# Tuning a minibinder against a 2Fe-2S ferredoxin domain

The target is a 2Fe-2S ferredoxin-type domain-containing protein from Pseudomonadota, and the sequence used here may be just one domain of it.

Target sequence: MPQICFRQKDGSRQTVEAKTGQTLMQEALHHGIVGIIGECGGSCMCATCHIYLEDPERFGLGSISEMEETMLELEGEDVTPDSRLACQIEITPELEGLTVTVADPTQDT

Starting binder, 85 residues: GPEYDLSLRLKKAVHREMKRFMLENPGFERGISDEFMTERVYNLIKRLQGEERVSEKKMRMSARRYGKIHAEEFRRYVAIVKANQ

The two are predicted to dock like this:
């Protein structure tokens, strides 16, 4: 089970042992990570599971689907090249040591 | 790219209407096809374009692109709703 670190923008951190085969959003919700909501249940119709990847190329996470990119453009706030939707990231052993920063959950205004 | 590209305003307006449709109709599980969603997006572009005056060719190309995306999103959403029943 890879260890994944969820960082808040205030600098606080929570490292979890994530179950392979689940999505990053599912594991965040299971471990009570503040600021990841998943309003659409992971259908990619919302951006309430928006996170920023640290060093995505190291973990093979440098590219995203057209669907995810479109939803980040249309729904996301403060989107950067490191932005991802956690519901679209499957937990694999290659994600050991990944750090993600939770986007602010109050950004929908 | 530019050949599919609507203004951000128009893209967001169409998206808002598509998202409303999808969230309000979780039991609409049959007949959701790329073609159905393409026609729905096309009609929304036509209604919402205003001063942008999107060409017919661009309307069709954009509608096909976003219609396919929305069709897949909706299929996923319906599946999630059903799994939670």
């Amino acid at each position: 089970m890879p260890q994944i670190c969820f960082r808040q923008k205030d600098g606080s951190r929570q490292t979890v042992e994530a179950k392979t085969g689940q999505t990053l959003m599912q594991e965040a919700l299971h471990h009570g990570i503040v600021g990841i909501i998943g309003e659409c249940g992971g259908s990619c119709m919302c951006a309430t599971c928006h996170i920023y990847l640290e060093d995505p190329e190291r973990f093979g996470l440098g590219s995203i689907s057209e669907m995810e990119e479109t939803m980040l453009e249309l729904e996301g706030e403060d989107v950067t090249p490191d932005s991802r939707l956690a519901c679209q990231i499957e937990i694999t052993p290659e994600l050991e040591g990944l750090t993600v920063t939770v986007a602010d959950p109050t950004q929908d205004t | 790219g530019p050949e599919y590209d609507l203004s951000l305003r128009l893209k967001k307006a169409v998206h808002r209407e598509m998202k409303r449709f999808m969230l309000e109709n979780p039991g609409f599980e049959r007949g959701i096809s790329d073609e159905f969603m393409t026609e729905r997006v096309y009609n929304l572009i036509k209604r919402l374009q205003g001063e942008e005056r999107v060409s017919e060719k661009k309307m069709r190309m954009s509608a096909r692109r976003y219609g396919k995306i929305h069709a897949e999103e909706f299929r996923r959403y319906v599946a999630i709703v059903k799994a939670n029943q």

The site combines a target loop (C40, G41, S43, C44, M45, C46) with a helical surface, where M67, T70, M71 and L74 lie among the acidic E66, E73 and E75. Target Q88 completes it. The binder meets this site with helices 1 and 3.

All structures and binding outcomes here are computed predictions, not measurements.

## K11->Q/R76->E

Binder K11, in helix 1, forms a salt bridge with target E73. Binder R76, in helix 3, rests against target S43 and M67 and hydrogen-bonds to Q88.

The variant ranks far worse than the start, which remains the running best. It cannot be placed reliably on the target. Removing two positive charges and adding a negative one probably suits this acidic site poorly.

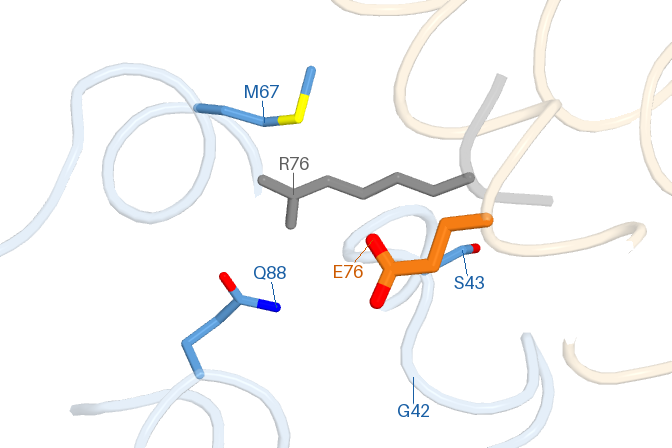
Binder R76->E near target G42, S43, M67 and Q88, with the old side chain gray, the new one orange and target residues blue. Throughout, dashed lines are the polar contacts of just the one model drawn; some don't hold up in repeat predictions, and the text doesn't count them.

## K68->R/I80->V

In binder helix 3, K68 has no steady partner, while I80 lies against target G41, G42 and S43.

Predicted binding is stronger, and this becomes the running best. Binder R68 forms a salt bridge with target E66, and the smaller V80 keeps only target G41. The added charge pair is a plausible cause, though neither swap is tested alone.

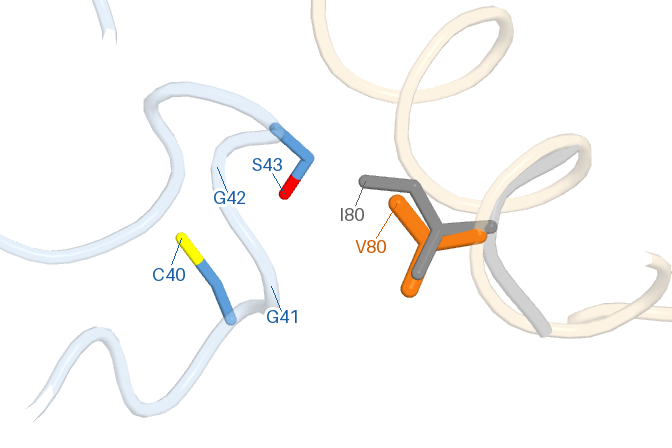
Binder I80->V beside target C40, G41, G42 and S43.

## Y66->L/H70->Y

Binder Y66 leans on target T70, and binder H70, also in helix 3, makes no lasting contact.

The variant ranks better, so both swaps are carried forward. Binder L66 only grazes target T70, and binder Y70 brushes target M71 and L74. Elsewhere, binder L8 gains target E73, and binder R65 and I69 both engage target T70, although binder K19 loses a hydrogen bond to the target M45 backbone. The benefit may come from how the helices settle.

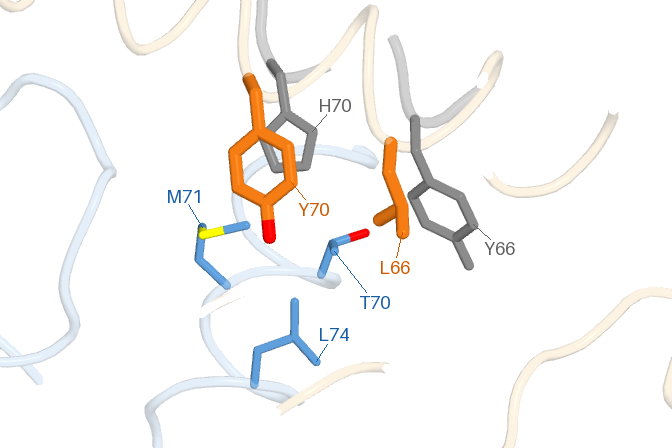
Binder Y66->L/H70->Y with target T70, M71 and L74.

## I32->M/E73->T

Binder I32 sits in a loop without steady target contact. The binder's own E73, in helix 3, touches target C44, M45, M67 and M71.

This pair ranks better and becomes the running best. Binder M32 still has no partner, binder T73 touches just target M45, and binder Y70 now settles against target M71. Taking a carboxylate out of a methionine-rich patch likely avoids the cost of burying a charge, though the loop swap may contribute.

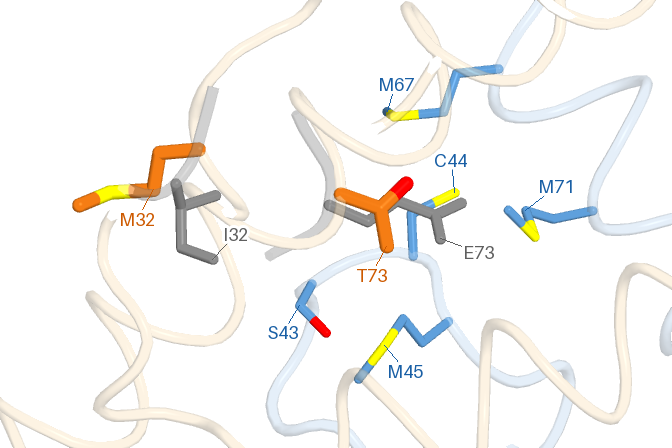
Binder I32->M/E73->T with target S43, C44, M45, M67 and M71.

## L8->K/H15->V

In helix 1, binder L8 touches target E73. Binder H15 nestles against target M71, L74 and E75, hydrogen-bonding to the last.

Predicted binding is far weaker than for the running best, and no dependable bound arrangement emerges. Valine cannot replace histidine's reach or hydrogen bond, which may be the trouble, but the lysine could share the blame.

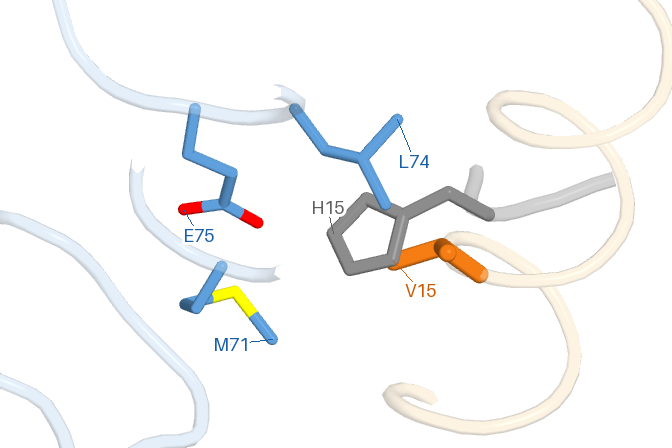
Binder H15->V facing target M71, L74 and E75.

## I69->R/T73->N

Binder I69 spans target E66, M67 and T70, and binder T73, one helical turn along, meets target M45.

The variant ranks far worse. Its position on the target is too uncertain for contacts to be read. A long charged side chain and a polar amide are probably poor partners for the methionines here.

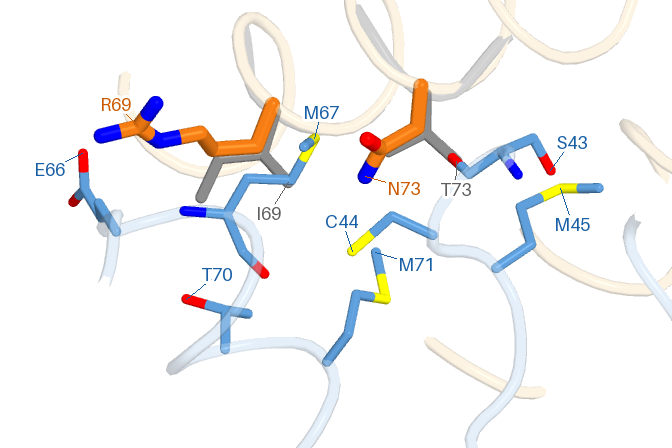
Binder I69->R/T73->N laid onto the earlier design's pose, with target residues including M45, E66, M67 and T70.

## K11->N/R65->N

Binder K11 pairs with target E73. Binder R65, in helix 3, forms a salt bridge with target E66 and a hydrogen bond with target T70.

With two asparagines, predicted binding is weaker. Binder N11 touches target L74 and binder N65 hydrogen-bonds to target E66, but both salt bridges disappear, as does binder L8's contact. Short neutral amides seem unable to stand in for the charge pairs.

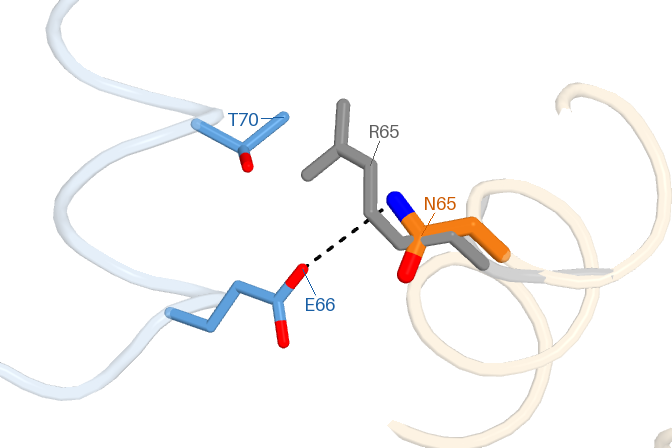
Binder R65->N beside target E66 and T70.

## H15->K/R76->S

Binder H15 lies against target M71, L74 and E75, while binder R76 reaches target S43, M67 and Q88.

This variant ranks far worse. Binder K15 gains a salt bridge with target E75 but loses M71, and binder S76 retains only target S43. Binder L8, K12 and K19 also lose contacts. A new charge pair apparently cannot repay the lost close fit.

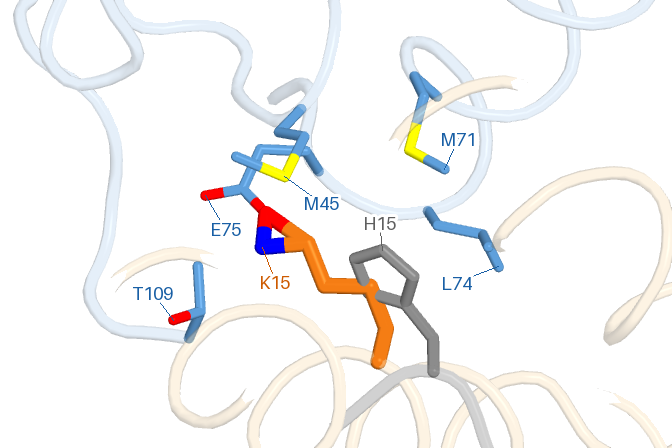
Binder H15->K with target M45, M71, L74, E75 and T109.

## M22->Y/T73->L

Binder M22, in helix 1, and binder T73, in helix 3, both touch target M45.

Predicted binding comes out weaker. Binder Y22 keeps that contact, and binder L73 spreads across target C44, M45, M67 and M71. However, binder L23 loses target M45 and binder Y70 loses target M71. The larger side chains may be displacing their neighbors.

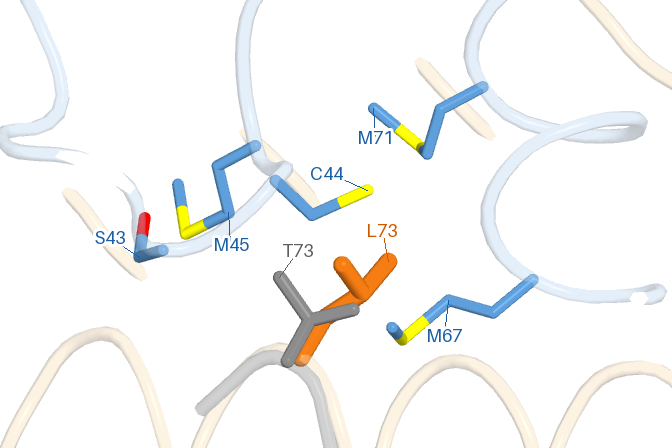
Binder T73->L among target S43, C44, M45, M67 and M71.

## L8->I/R76->P

Binder L8 rests on target E73, and binder R76 contacts target S43, M67 and Q88.

The pair ranks worse. Binder I8 preserves its contact, whereas P76 keeps only target S43, and several other contacts rearrange. Proline lacks the backbone NH that a helix uses for hydrogen bonding, so it may distort helix 3.

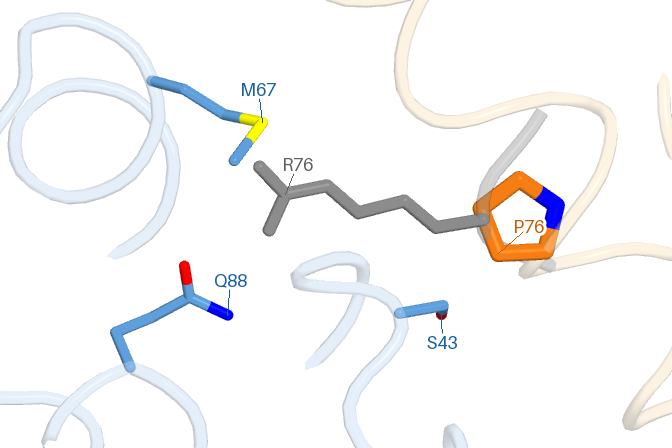
Binder R76->P near target S43, M67 and Q88.

## T73->M/R76->Q

Binder T73 touches target M45, while binder R76 lies along target S43 and M67 and bonds to Q88.

Predicted binding is essentially unchanged, and the running best stays. Binder M73 reaches target M45, M67 and M71, though binder Y70 loses target M71. Binder Q76 keeps target S43 and the hydrogen bond to Q88. A positive charge at binder position 76 thus seems dispensable, unless the two swaps offset each other.

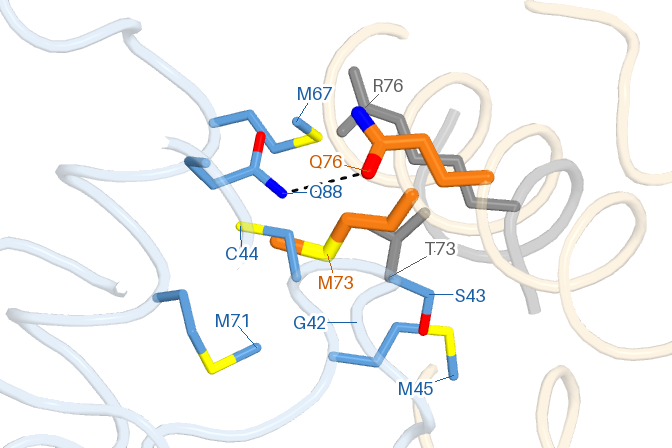
Binder T73->M/R76->Q with target residues including S43, M45, M67, M71 and Q88.

## H15->F/V80->T

Binder H15 combines contact with target M71 and L74 with a hydrogen bond to target E75. Binder V80 sits on target G41.

The variant ranks worse. Binder F15 covers target M45, M71, L74 and E75 but cannot make the hydrogen bond, and binder T80 only skims the target loop. Extra nonpolar contact seems not to make up for these losses.

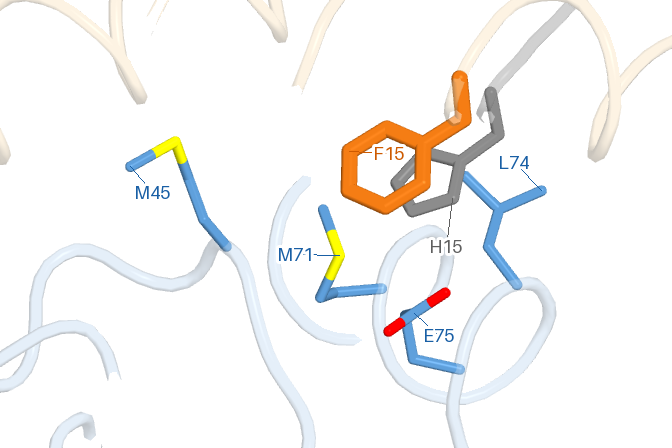
Binder H15->F against target M45, M71, L74 and E75.

## H15->L/R76->K

Both old binder residues pair close contact with a hydrogen bond: H15 to target E75, and R76 to target Q88.

Here predicted binding is far weaker. Binder L15 touches target M67, M71 and L74 but leaves E75, and binder K76 holds only the bond to target Q88. Binder R68, Y70 and E72 lose contacts too, suggesting that the interface as a whole shifts.

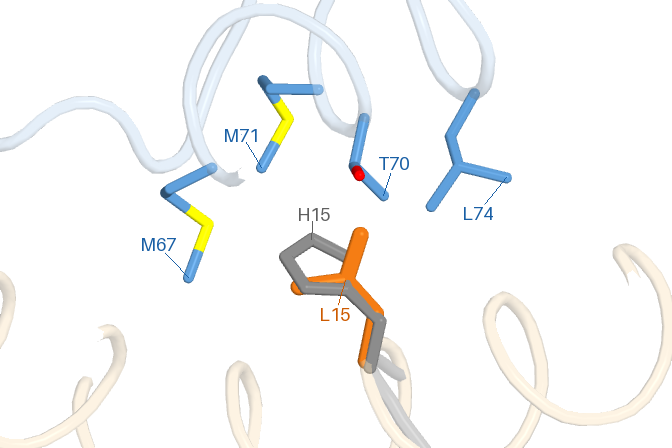
Binder H15->L, with the old binder laid onto the new pose, near target M67, T70, M71 and L74.

## L8->N/L66->A

Binder L8 lies against target E73, and binder L66 makes glancing contact with target T70.

Replacing both leucines gives a design that ranks worse. Binder N8 scarcely reaches target E73, binder A66 has no steady partner, and binder K12 loses target L74. These leucines may help position the helices despite their modest contacts.

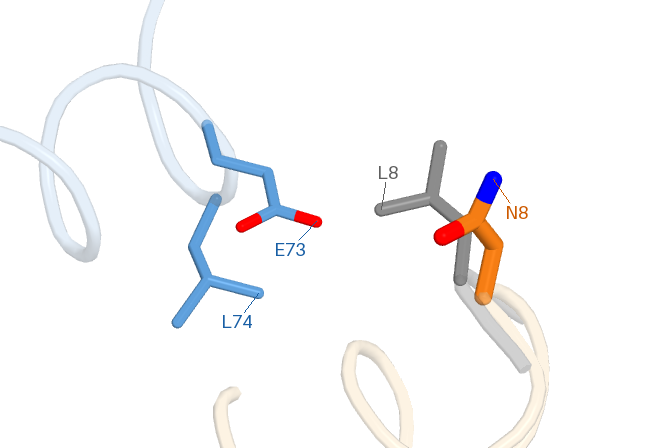
Binder L8->N beside target E73 and L74.

## Y70->I/V80->Q

In helix 3, binder Y70 meets target M71 and binder V80 meets target G41.

The result ranks far worse. Binder I70 falls out of contact, while Q80 still touches target G41. Binder T73 gains target C44 and M71, but binder M22 and L23 both lose target M45. Loosening helix 1 from that methionine may explain part of the drop.

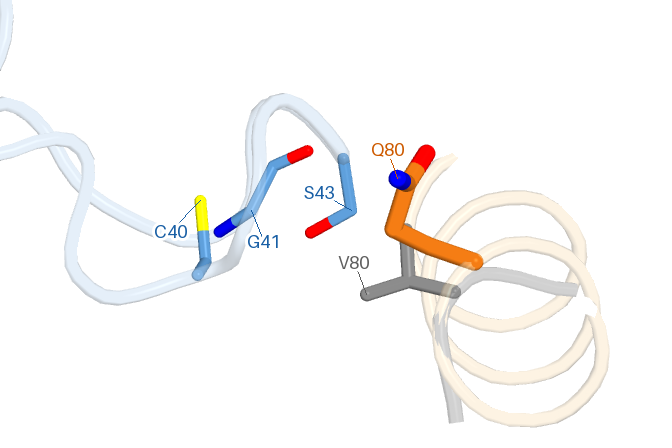
Binder V80->Q by target C40, G41 and S43.

## I69->V/R76->P

Binder I69 covers target E66, M67 and T70, and binder R76 extends to target S43, M67 and Q88.

Weaker predicted binding follows. The shorter binder V69 loses target E66, binder P76 keeps only target S43, and binder L23 and Y70 lose their methionine partners. Both proline variants rank worse, which fits a disturbed helix, although neither isolates that swap.

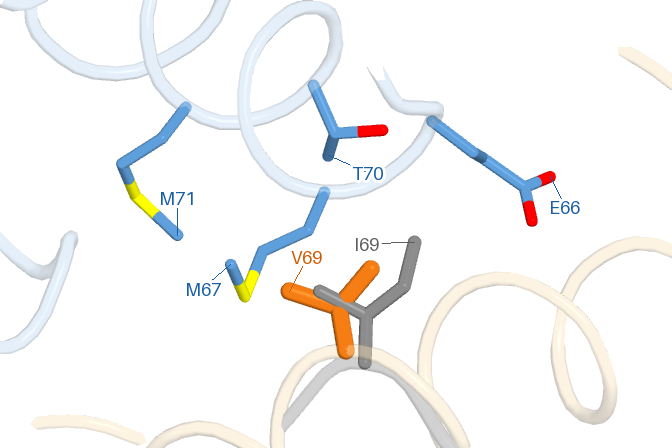
Binder I69->V with target E66, M67, T70 and M71.

## K11->Q/R65->Y

Binder K11 and R65 form salt bridges with target E73 and E66, respectively, and R65 also bonds to target T70.

This variant ranks far worse. Binder Q11 merely brushes target L74, and binder Y65 lies against target E66 without pairing with its charge. Losing both salt bridges is again the likely cost.

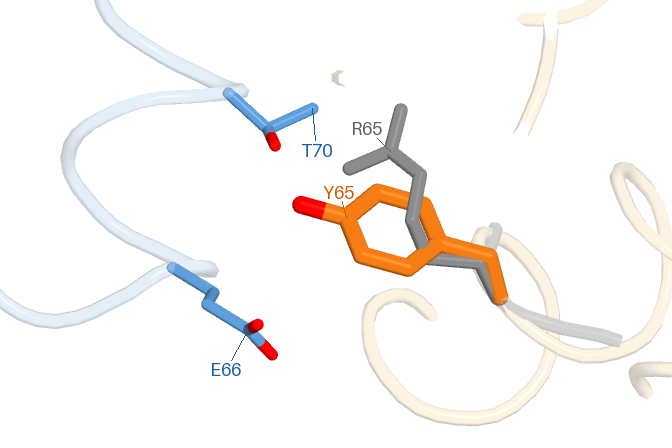
Binder R65->Y next to target E66 and T70.

## K12->H/R76->L

Binder K12, in helix 1, touches target L74. Binder R76 contacts target S43 and M67 and hydrogen-bonds to Q88.

The variant ranks about level with the running best and is not carried forward. Binder H12 keeps target L74, and binder L76 keeps target S43 and M67 without the bond to Q88. That bond appears optional, though a new one from binder K19 to the target M45 backbone may compensate.

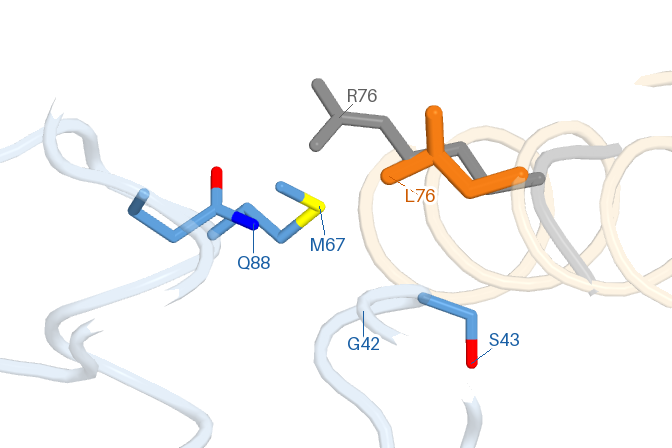
Binder R76->L near target G42, S43, M67 and Q88.

## The final design

The overall best carries I32->M/Y66->L/K68->R/H70->Y/E73->T/I80->V. It ranks far better than the start, and its interface is predicted with confidence.

Final sequence: GPEYDLSLRLKKAVHREMKRFMLENPGFERGMSDEFMTERVYNLIKRLQGEERVSEKKMRMSARRLGRIYAETFRRYVAVVKANQ

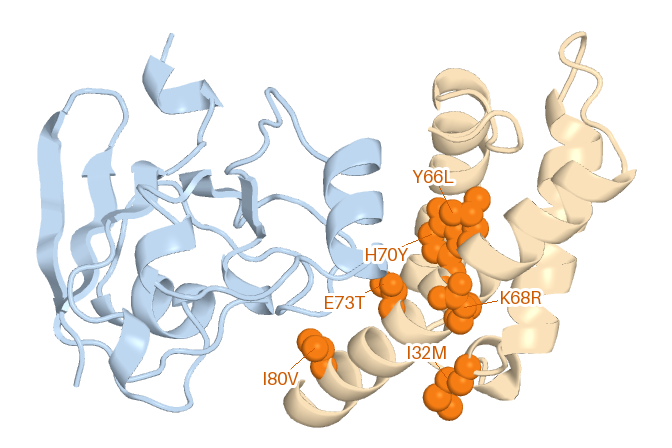
The whole final complex, with the target pale blue, the binder pale orange and side chains that differ from the start as orange spheres.

## What this target wants from a binder

The predictions favor a largely nonpolar center bordered by positive charges. Because every variant makes two swaps, preferences at single positions remain inferences.

At the border, long basic side chains suit the target's glutamates: binder K11 for target E73, binder K19 for target E75, and binder R65 and R68 for target E66. In the center, binder M22, L23, T73 and Y77 surround target M45, binder I69 covers target M67, and binder Y70 meets target M71. Binder position 15 favors histidine, which offers both a close fit and a hydrogen bond to target E75. Every variant replacing it ranks worse or far worse.

Binder position 73 favors small, uncharged threonine, with methionine tolerated in one pairing, and position 80 suits a compact valine against target G41. Binder position 76 is more forgiving, accepting glutamine or leucine as well as arginine in the pairs tried.

The predictions discourage stripping the charges from binder K11 and R65, placing charge at binder positions 69 or 73, putting proline in helix 3, and gaining contacts at one residue while its neighbors lose hold of the target's methionines.